Q: A tryptophan, with its broad aromatic face, sits on a helix of our target, a bacterial zinc transporter. What does a binder need against this surface?

The target sequence: MSHHDHDDHHHNDGHAHAHSHSHHHDHAPAEMSFPEKMIKLLDHWIKHNDEHAKTYKGWADQARQNHLGRAALLIEEAAAMNLAVNEKFEQARALVDKK

The starting binder: KKKKKKDDRDEREEIEELLEIVKEILRLLKAQAKALYRIQSEMKNGGDKDFSKAIEKIIKELMKFLKFIIDELEKFLKEYFDKKQ

The two are predicted to dock like this:
Amino acid sequence: MSHHDHDDHHHNDGHAHAHSHSHHHDHAPAEMSFPEKMIKLLDHWIKHNDEHAKTYKGWADQARQNHLGRAALLIEEAAAMNLAVNEKFEQARALVDKK
Amino acid sequence: KKKKKKDDRDEREEIEELLEIVKEILRLLKAQAKALYRIQSEMKNGGDKDFSKAIEKIIKELMKFLKFIIDELEKFLKEYFDKKQ
């Protein structure tokens, strides 16, 4: 059951992050429209923010392993703001992609 | 009628709405940096030098990301307005 609705298909659209089809006809040859350029830029920013979230989680895990649970909680709170940032990136992406 | 001319006007309104969303993103990232600076100061005063350094690195990564967003957006807007002229 969890094999189809775990956001995995969202994430795996997935194929969003390493698919050869991206050079296929995903963008106009020679010239991209403003929406196409903005979508690529937003996708890049989302990936970058995801790497930041992974970095924050790694530091929180290290803090917890070193018995600094209070620091880990505080870092996780900062990481939660990263989720809000990605939600806003995705809102911007949906705005541009609708047109 | 919604062909090129009206699409250009709609595109500008979309750009303005997009910029407001990005401004909110930058505000959130700045708030995150301020929270992390406070945490770093508390850990530095509490003698947790290793974790103070770890948080400092996180803040530097966050500030780089913030600058990256601003620089890329400015570059993109310059290209957009230059092409429209």
């Amino acid at each position: 059951m969890s094999h189809h609705d775990h956001d995995d298909h969202h994430h795996n659209d997935g194929h969003a992050h390493a698919h050869s089809h991206s050079h296929h006809h995903d963008h106009a040859p020679a010239e991209m429209s403003f929406p196409e350029k903005m979508i690529k830029l937003l996708d890049h920013w989302i990936k970058h923010n995801d790497e930041h979230a992974k970095t924050y989680k790694g530091w929180a895990d290290q803090a917890r392993q070193n018995h600094l649970g209070r620091a880990a909680l505080l870092i996780e709170e900062a990481a939660a703001m990263n989720l809000a940032v990605n939600e806003k990136f995705e809102q911007a992406r949906a705005l541009v992609d609708k047109k | 009628k919604k062909k090129k001319k009206k699409d250009d006007r709609d595109e500008r309104e979309e750009i303005e709405e997009l910029l407001e969303i990005v401004k909110e993103i930058l505000r959130l990232l700045k708030a995150q940096a301020k929270a992390l600076y406070r945490i770093q100061s508390e850990m530095k005063n509490g003698g947790d030098k290793d974790f103070s350094k770890a948080i400092e690195k996180i803040i530097k990564e966050l500030m780089k990301f913030l600058k990256f967003i601003i620089d890329e957006l400015e570059k993109f807007l310059k290209e957009y307005f230059d092409k429209k002229q």

A: The binder has two helices and begins with no reliable pose on the target. It serves as the template until a step improves on it. All structures and binding effects here are computed, not measured.

Q: Suppose the template acquires I21R in its first helix, with K57R and L62M in its second. Which way would binding move?

A: Downward, the prediction says. The variant has no reliable pose either, so contacts cannot explain the decline.

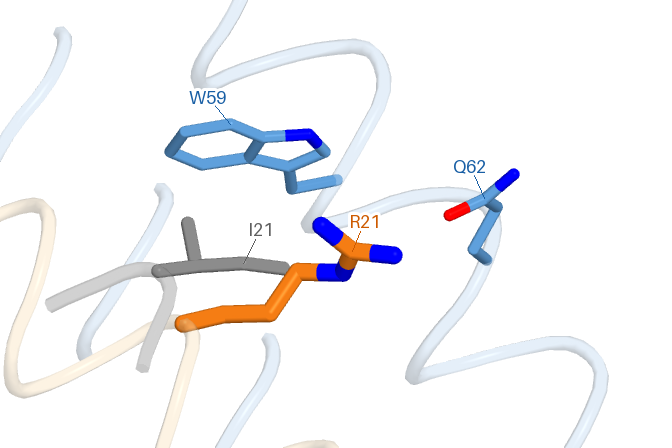
I21R near target Trp59 and Gln62, with the old binder overlaid on the new pose, the old side chain gray, the new one orange and target residues blue. Each close-up shows one of several predicted models, with close polar atoms joined by dashes; a bond that most other predictions lack is treated as absent in the text.

Q: Should I expect L66R and E72T, both in the second helix, to change binding? Neither old residue has contacts we can trust.

A: Expect a change for the better, and both mutations enter the template. Binder Thr72 lies against target Leu41 and Trp45, while Arg66 finds no lasting partner. A small, uncharged residue plausibly suits that nonpolar patch better than glutamate, though the two mutations are not separated.

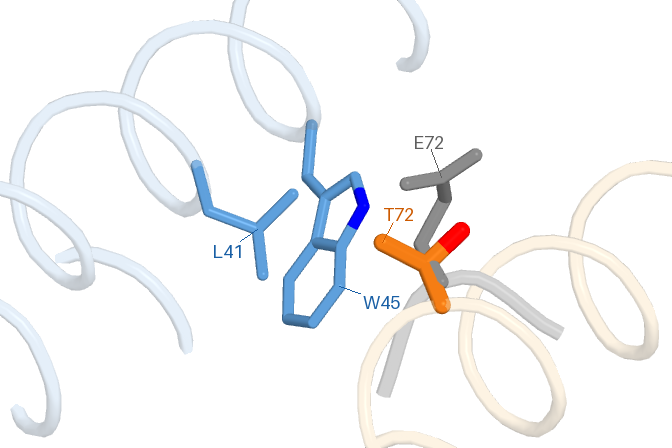
E72T with target Leu41 and Trp45.

Q: Binder Gln32, in the first helix, hydrogen-bonds to the backbone of target Ala78 and touches Met81. My colleague thinks Q32S binds more poorly. Is that true?

A: The prediction agrees with your colleague, and the pose becomes unreliable. Serine is polar too, but probably too short to reach the same partners.

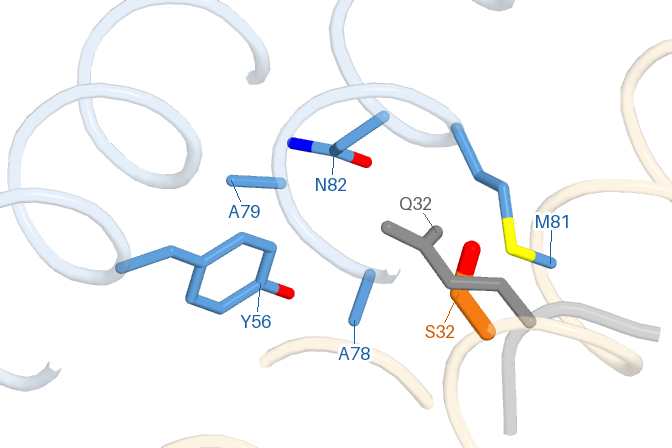
Q32S with target Tyr56, Ala78, Met81 and Asn82.

Q: Binder Leu18, in the first helix, contacts target Met38, Ala92 and Val96. Is L18V deleterious?

A: Yes, as modelled. Valine keeps only Met38, apparently lacking the reach to bridge two target helices. Elsewhere, binder Thr72 trades packing against Trp45 for a hydrogen bond to it.

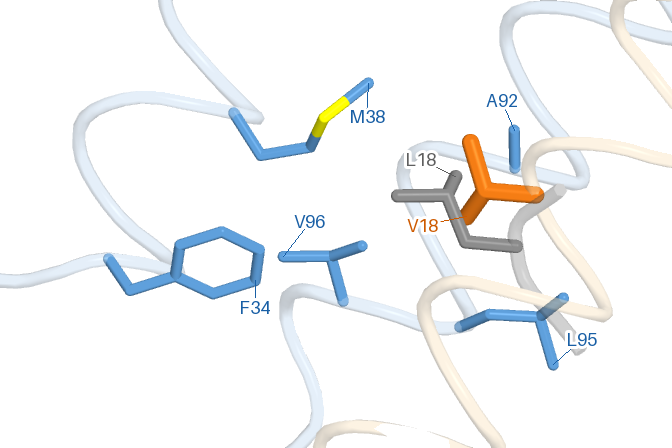
L18V with target Met38, Ala92 and Val96.

Q: Binder Phe76, in the second helix, rests against target Phe34, Lys37 and Met38. Tell me what F76M does to affinity.

A: It raises predicted affinity greatly, and joins the template. Met76 keeps all three partners and adds target Leu41. A flexible, nonpolar chain probably follows this surface more closely than a rigid ring can.

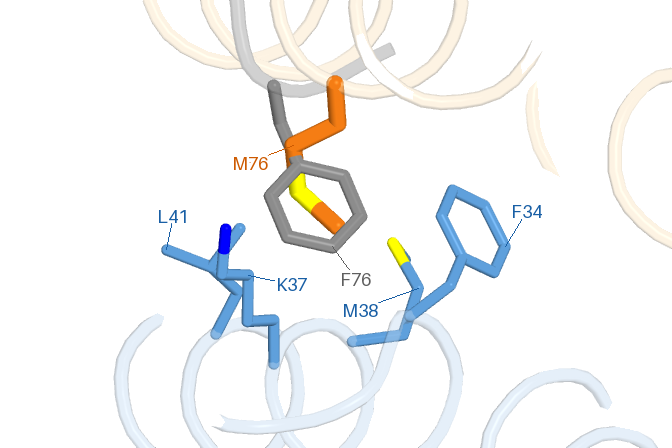
F76M with target Phe34, Lys37, Met38 and Leu41.

Q: Binder Glu14 grazes target Leu95 and Lys98, Leu28 touches Ala84 and Val85, and Ile58 lies against Tyr56 and Trp59. If the template takes E14R, L28F and I58N, where does binding go?

A: Probably nowhere, so the template stands. Arg14 leans on Leu95, Phe28 adds Lys88, and Asn58 keeps both aromatic partners while hydrogen-bonding to His52 and Tyr56. Binder Phe51 loses target Ala63 and Leu68, however, so gains and losses may cancel.

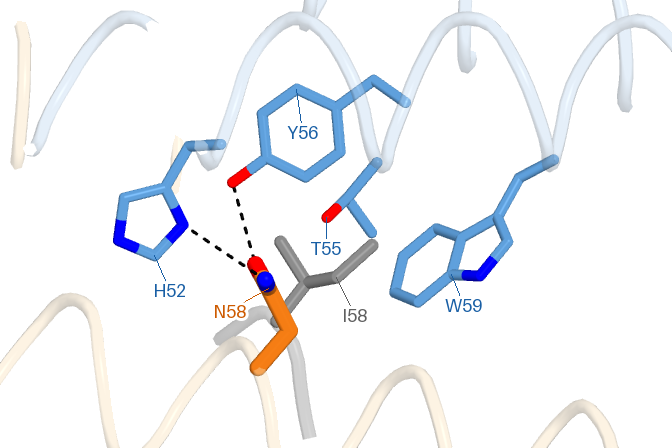
I58N with target His52, Tyr56 and Trp59.

Q: Should I expect L36R, F51W and F65Y to leave binding intact? Binder Leu36 touches target Ala78, and Phe51 meets Gln62, Ala63 and Leu68. Phe65, in the second helix, sits among Trp45, His48, Asn49, His52 and Phe89.

A: No, predicted binding is much worse, and no dependable pose remains. Added charge, a larger ring and an extra hydroxyl could each disturb packing, but this step cannot apportion the blame.

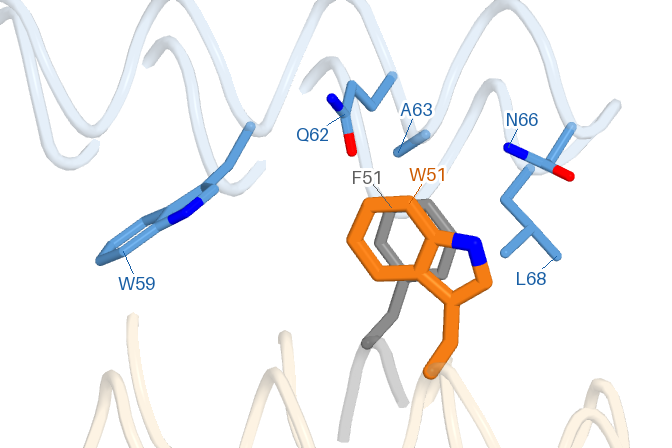
F51W with target Trp59, Gln62, Ala63 and Leu68.

Q: Next come E14R, E17D and L62I. Binder Glu14 skims target Leu95 and Lys98, Glu17 touches Leu95, and Leu62 brushes His52 and Tyr56. Is my colleague right to expect poorer binding?

A: Yes, going by the prediction. Arg14 and Asp17 both touch Leu95, Arg14 hydrogen-bonds to the backbone of Lys98, and Ile62 meets Tyr56. These contacts offer no clear reason for the loss.

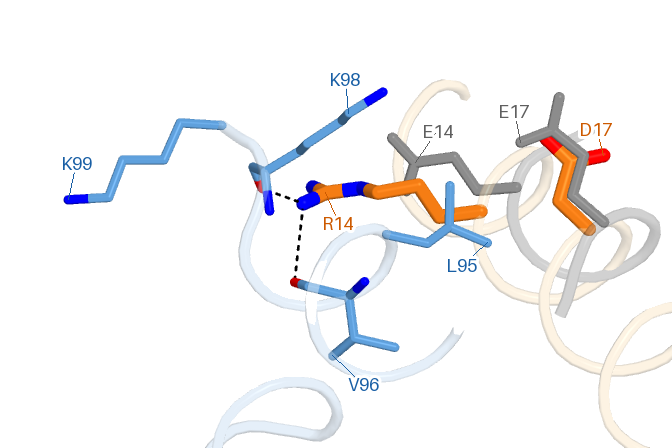
E14R and E17D with target Leu95, Lys98 and Lys99.

Q: Binder Ile21 contacts target Lys88, Gln91 and Ala92, Ala31 is just within reach of Met81, and Phe65 occupies the site beside Trp45 and Phe89. Is the combination of I21V, A31M and F65E deleterious?

A: Yes, severely so in the model. Val21 loses Gln91, and Met31 still only grazes Met81. Glu65 hydrogen-bonds to His52 but gives up all the ring's packing. Putting a charge in that aromatic site is the likeliest cause, although it is not isolated.

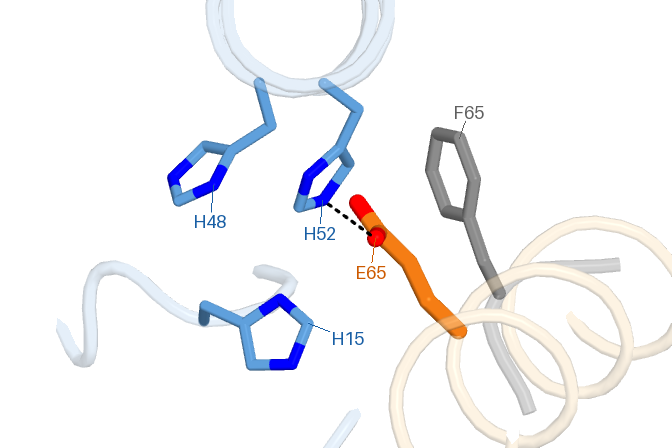
F65E with target His15, His48 and His52, the old binder overlaid on the new pose.

Q: Binder Glu79, in the second helix, forms a salt bridge with target Lys37. What does E79Y do to affinity?

A: It lowers predicted affinity. Tyrosine hardly reaches Lys37 and cannot offset its charge. A new salt bridge between binder Glu24 and target Lys88 apparently does not make up for that.

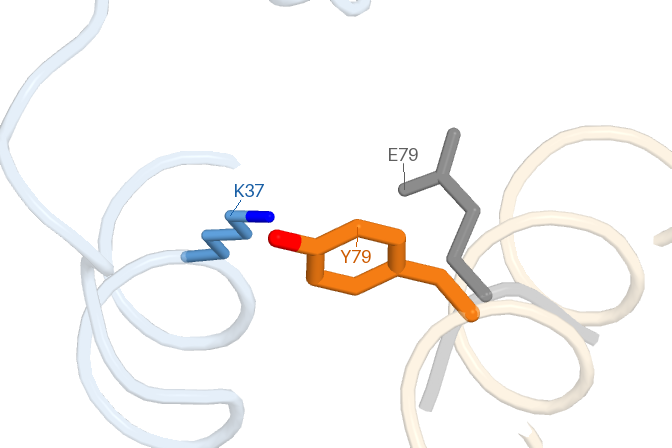
E79Y with target Lys37.

Q: Binder Ile69, in the second helix, sits against target Trp45 and Phe89. Which direction would I69M move binding?

A: Downward, most likely. Methionine touches the same two rings, so the contacts leave the loss unexplained. Isoleucine's stiffer, branched shape may simply fit them better.

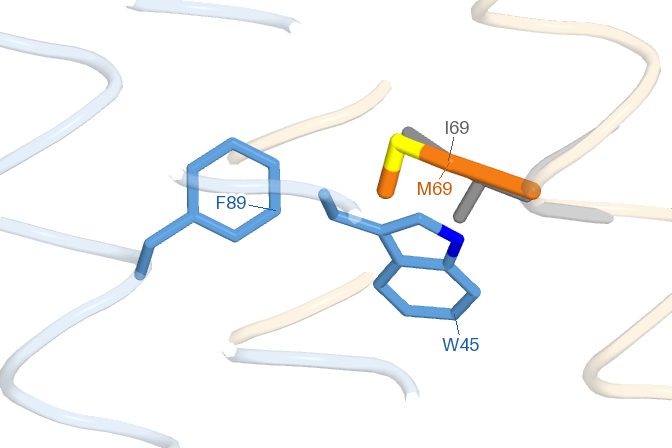
I69M with target Trp45 and Phe89, the old binder overlaid on the new pose.

Q: Binder Leu36 touches target Ala78, and Ala54 touches Trp59. Should I expect L36V and A54L to alter binding?

A: Expect it to stay about the same, and the template is retained. Val36 nearly loses Ala78, while the larger Leu54 still meets only Trp59. Together they seem to be tolerated without adding much.

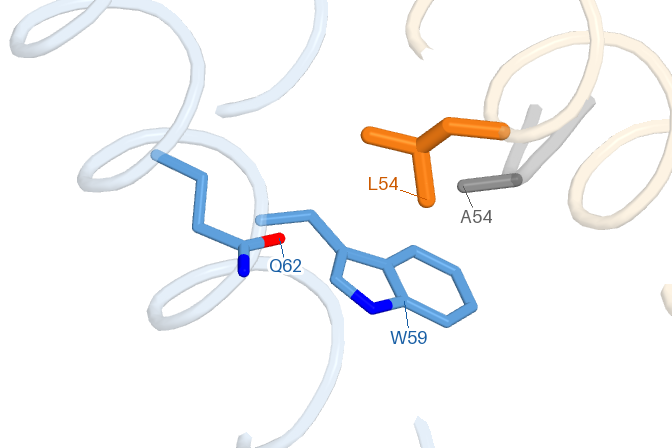
A54L with target Trp59 and Gln62.

Q: In the present template, binder Leu18 contacts target Phe34, Met38 and Val96. My colleague thinks L18I binds more poorly. What is your opinion?

A: The calculation sides with your colleague. Isoleucine holds Met38 and Val96 but loses Phe34. It is the same size as leucine, so shape seems to matter: like valine, it branches close to the backbone.

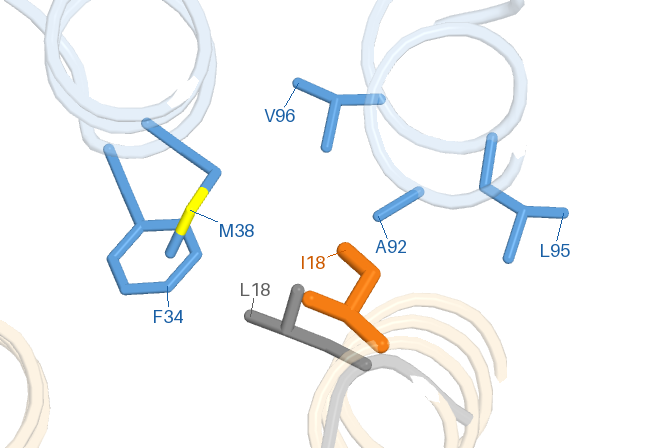
L18I with target Phe34, Met38 and Val96.

Q: Are L18A and D50P deleterious together? Binder Leu18 has those same three partners, and Asp50, in the second helix, has no consistent one.

A: Yes, predicted binding falls. Ala18 touches target Ala92 and Leu95 but none of leucine's three partners, and Pro50 has no stable contact. Proline may disturb its helix, but the result also fits a need for leucine's reach at position 18.

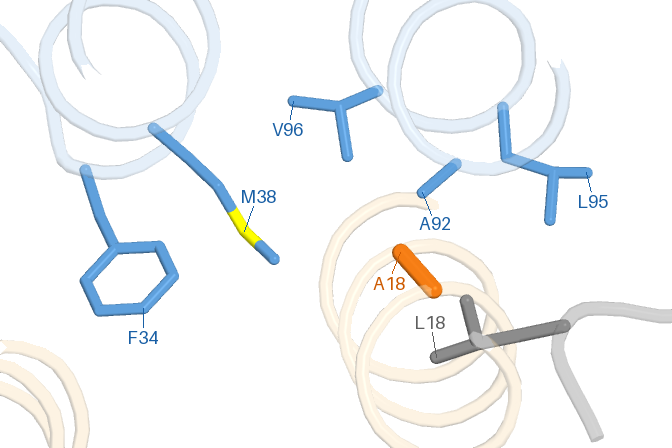
L18A with target Phe34, Met38, Ala92, Leu95 and Val96.

Q: Binder Glu14 lightly touches target Leu95 and Lys98, Ala35 grazes Met81, and Ile58 lies on Tyr56 and Trp59. Tell me what E14T, A35T and I58F do to affinity.

A: They raise it substantially in the prediction, and all three are carried forward. Thr14 settles against Leu95, Thr35 reaches Leu74, and Phe58 spreads over His52, Thr55, Tyr56 and Trp59. Binder Gln32 shifts its hydrogen bonding from Ala78 and Asn82 to Tyr56. A ring among aromatic neighbours is an appealing explanation, but no mutation can be credited alone.

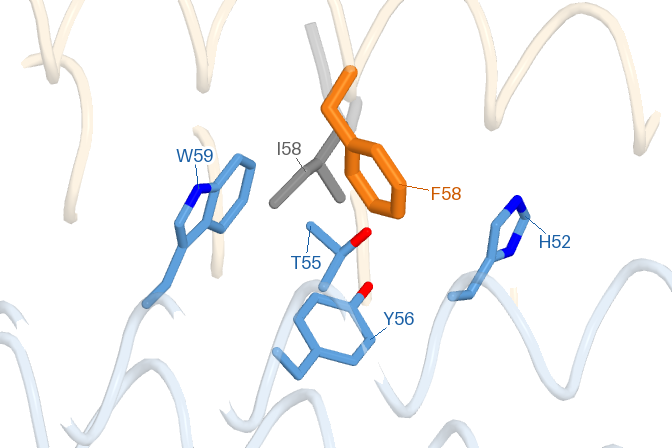
I58F with target His52, Thr55, Tyr56 and Trp59.

Q: Imagine the template with E17Q, L62I and L73F. Binder Glu17 touches target Leu95, Leu62 skims His52 and Tyr56, and Leu73 skims Met38. Where would binding move?

A: It is predicted to stay flat, so none is kept. Gln17 and Ile62 repeat the old contacts, and Phe73 makes firmer contact with Met38. These positions probably lie at the margins of the interface.

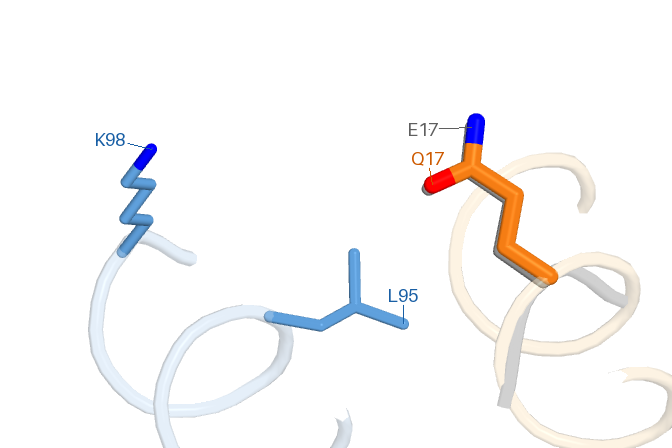
E17Q with target Leu95 and Lys98.

Q: Binder Phe65 now contacts target Trp45, His48, His52 and Phe89. Should I expect F65Y on its own to leave binding intact?

A: No, expect a large change for the worse. Tyrosine keeps the tryptophan and both histidines but loses Phe89. The site may have no room or polar partner for the hydroxyl, which would also fit the earlier losses in steps containing tyrosine or glutamate here.

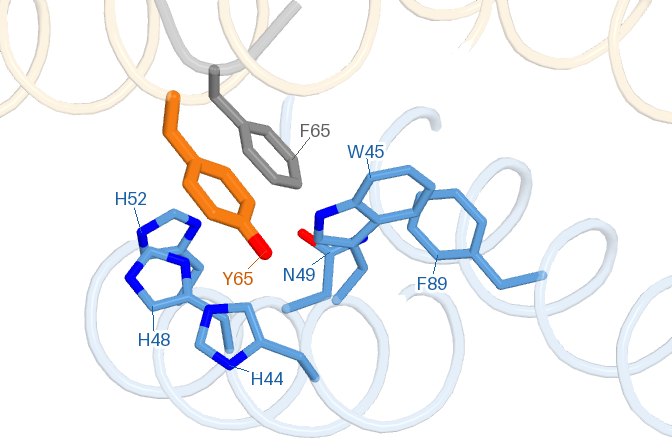
F65Y with target Trp45, His48, His52 and Phe89.

Q: Which design comes out best overall?

A: The one carrying E14T, A35T, I58F, L66R, E72T and F76M. It has a confidently modelled interface and far better predicted binding than the start.

Its sequence: KKKKKKDDRDERETIEELLEIVKEILRLLKAQAKTLYRIQSEMKNGGDKDFSKAIEKFIKELMKFRKFIIDTLEKMLKEYFDKKQ

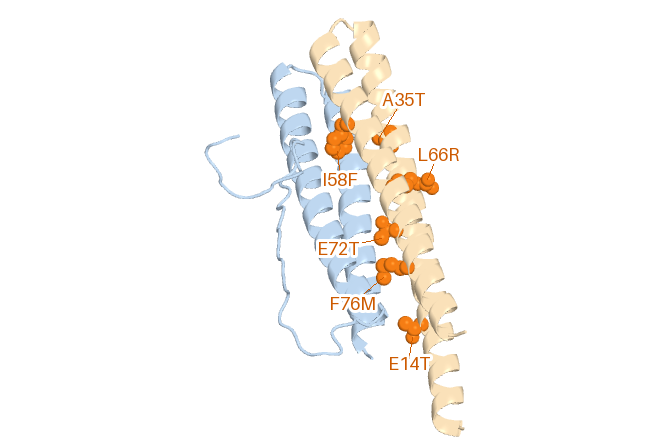
The final complex, with the target pale blue, the binder pale orange and side chains that differ from the start as orange spheres.

Q: So what does this target want from a binder?

A: The predictions favor a largely nonpolar face built from both helices. On the second, binder Phe65 and Ile69 meet target Trp45 and Phe89, small Thr72 lies beside Leu41, and flexible Met76 covers Phe34, Lys37, Met38 and Leu41. Phe58 suits the patch around Tyr56 and Trp59, though support for it and for Thr72 comes from combined mutations.

On the first helix, they favor leucine at 18, reaching target Phe34, Met38 and Val96, and a long polar glutamine at 32. Binder Ile21, Ile25 and Leu28 continue the packing along the target helix bearing Val85 and Ala92. At the edges, acidic side chains face basic ones: binder Asp10 pairs with target Lys99 and Glu42 with Arg70, and glutamate at 79 is preferred to tyrosine.

They argue against a hydroxyl or charge at 65, shorter or beta-branched residues at 18, serine at 32 and methionine at 69. At those positions, even a chemically similar replacement is predicted to weaken binding.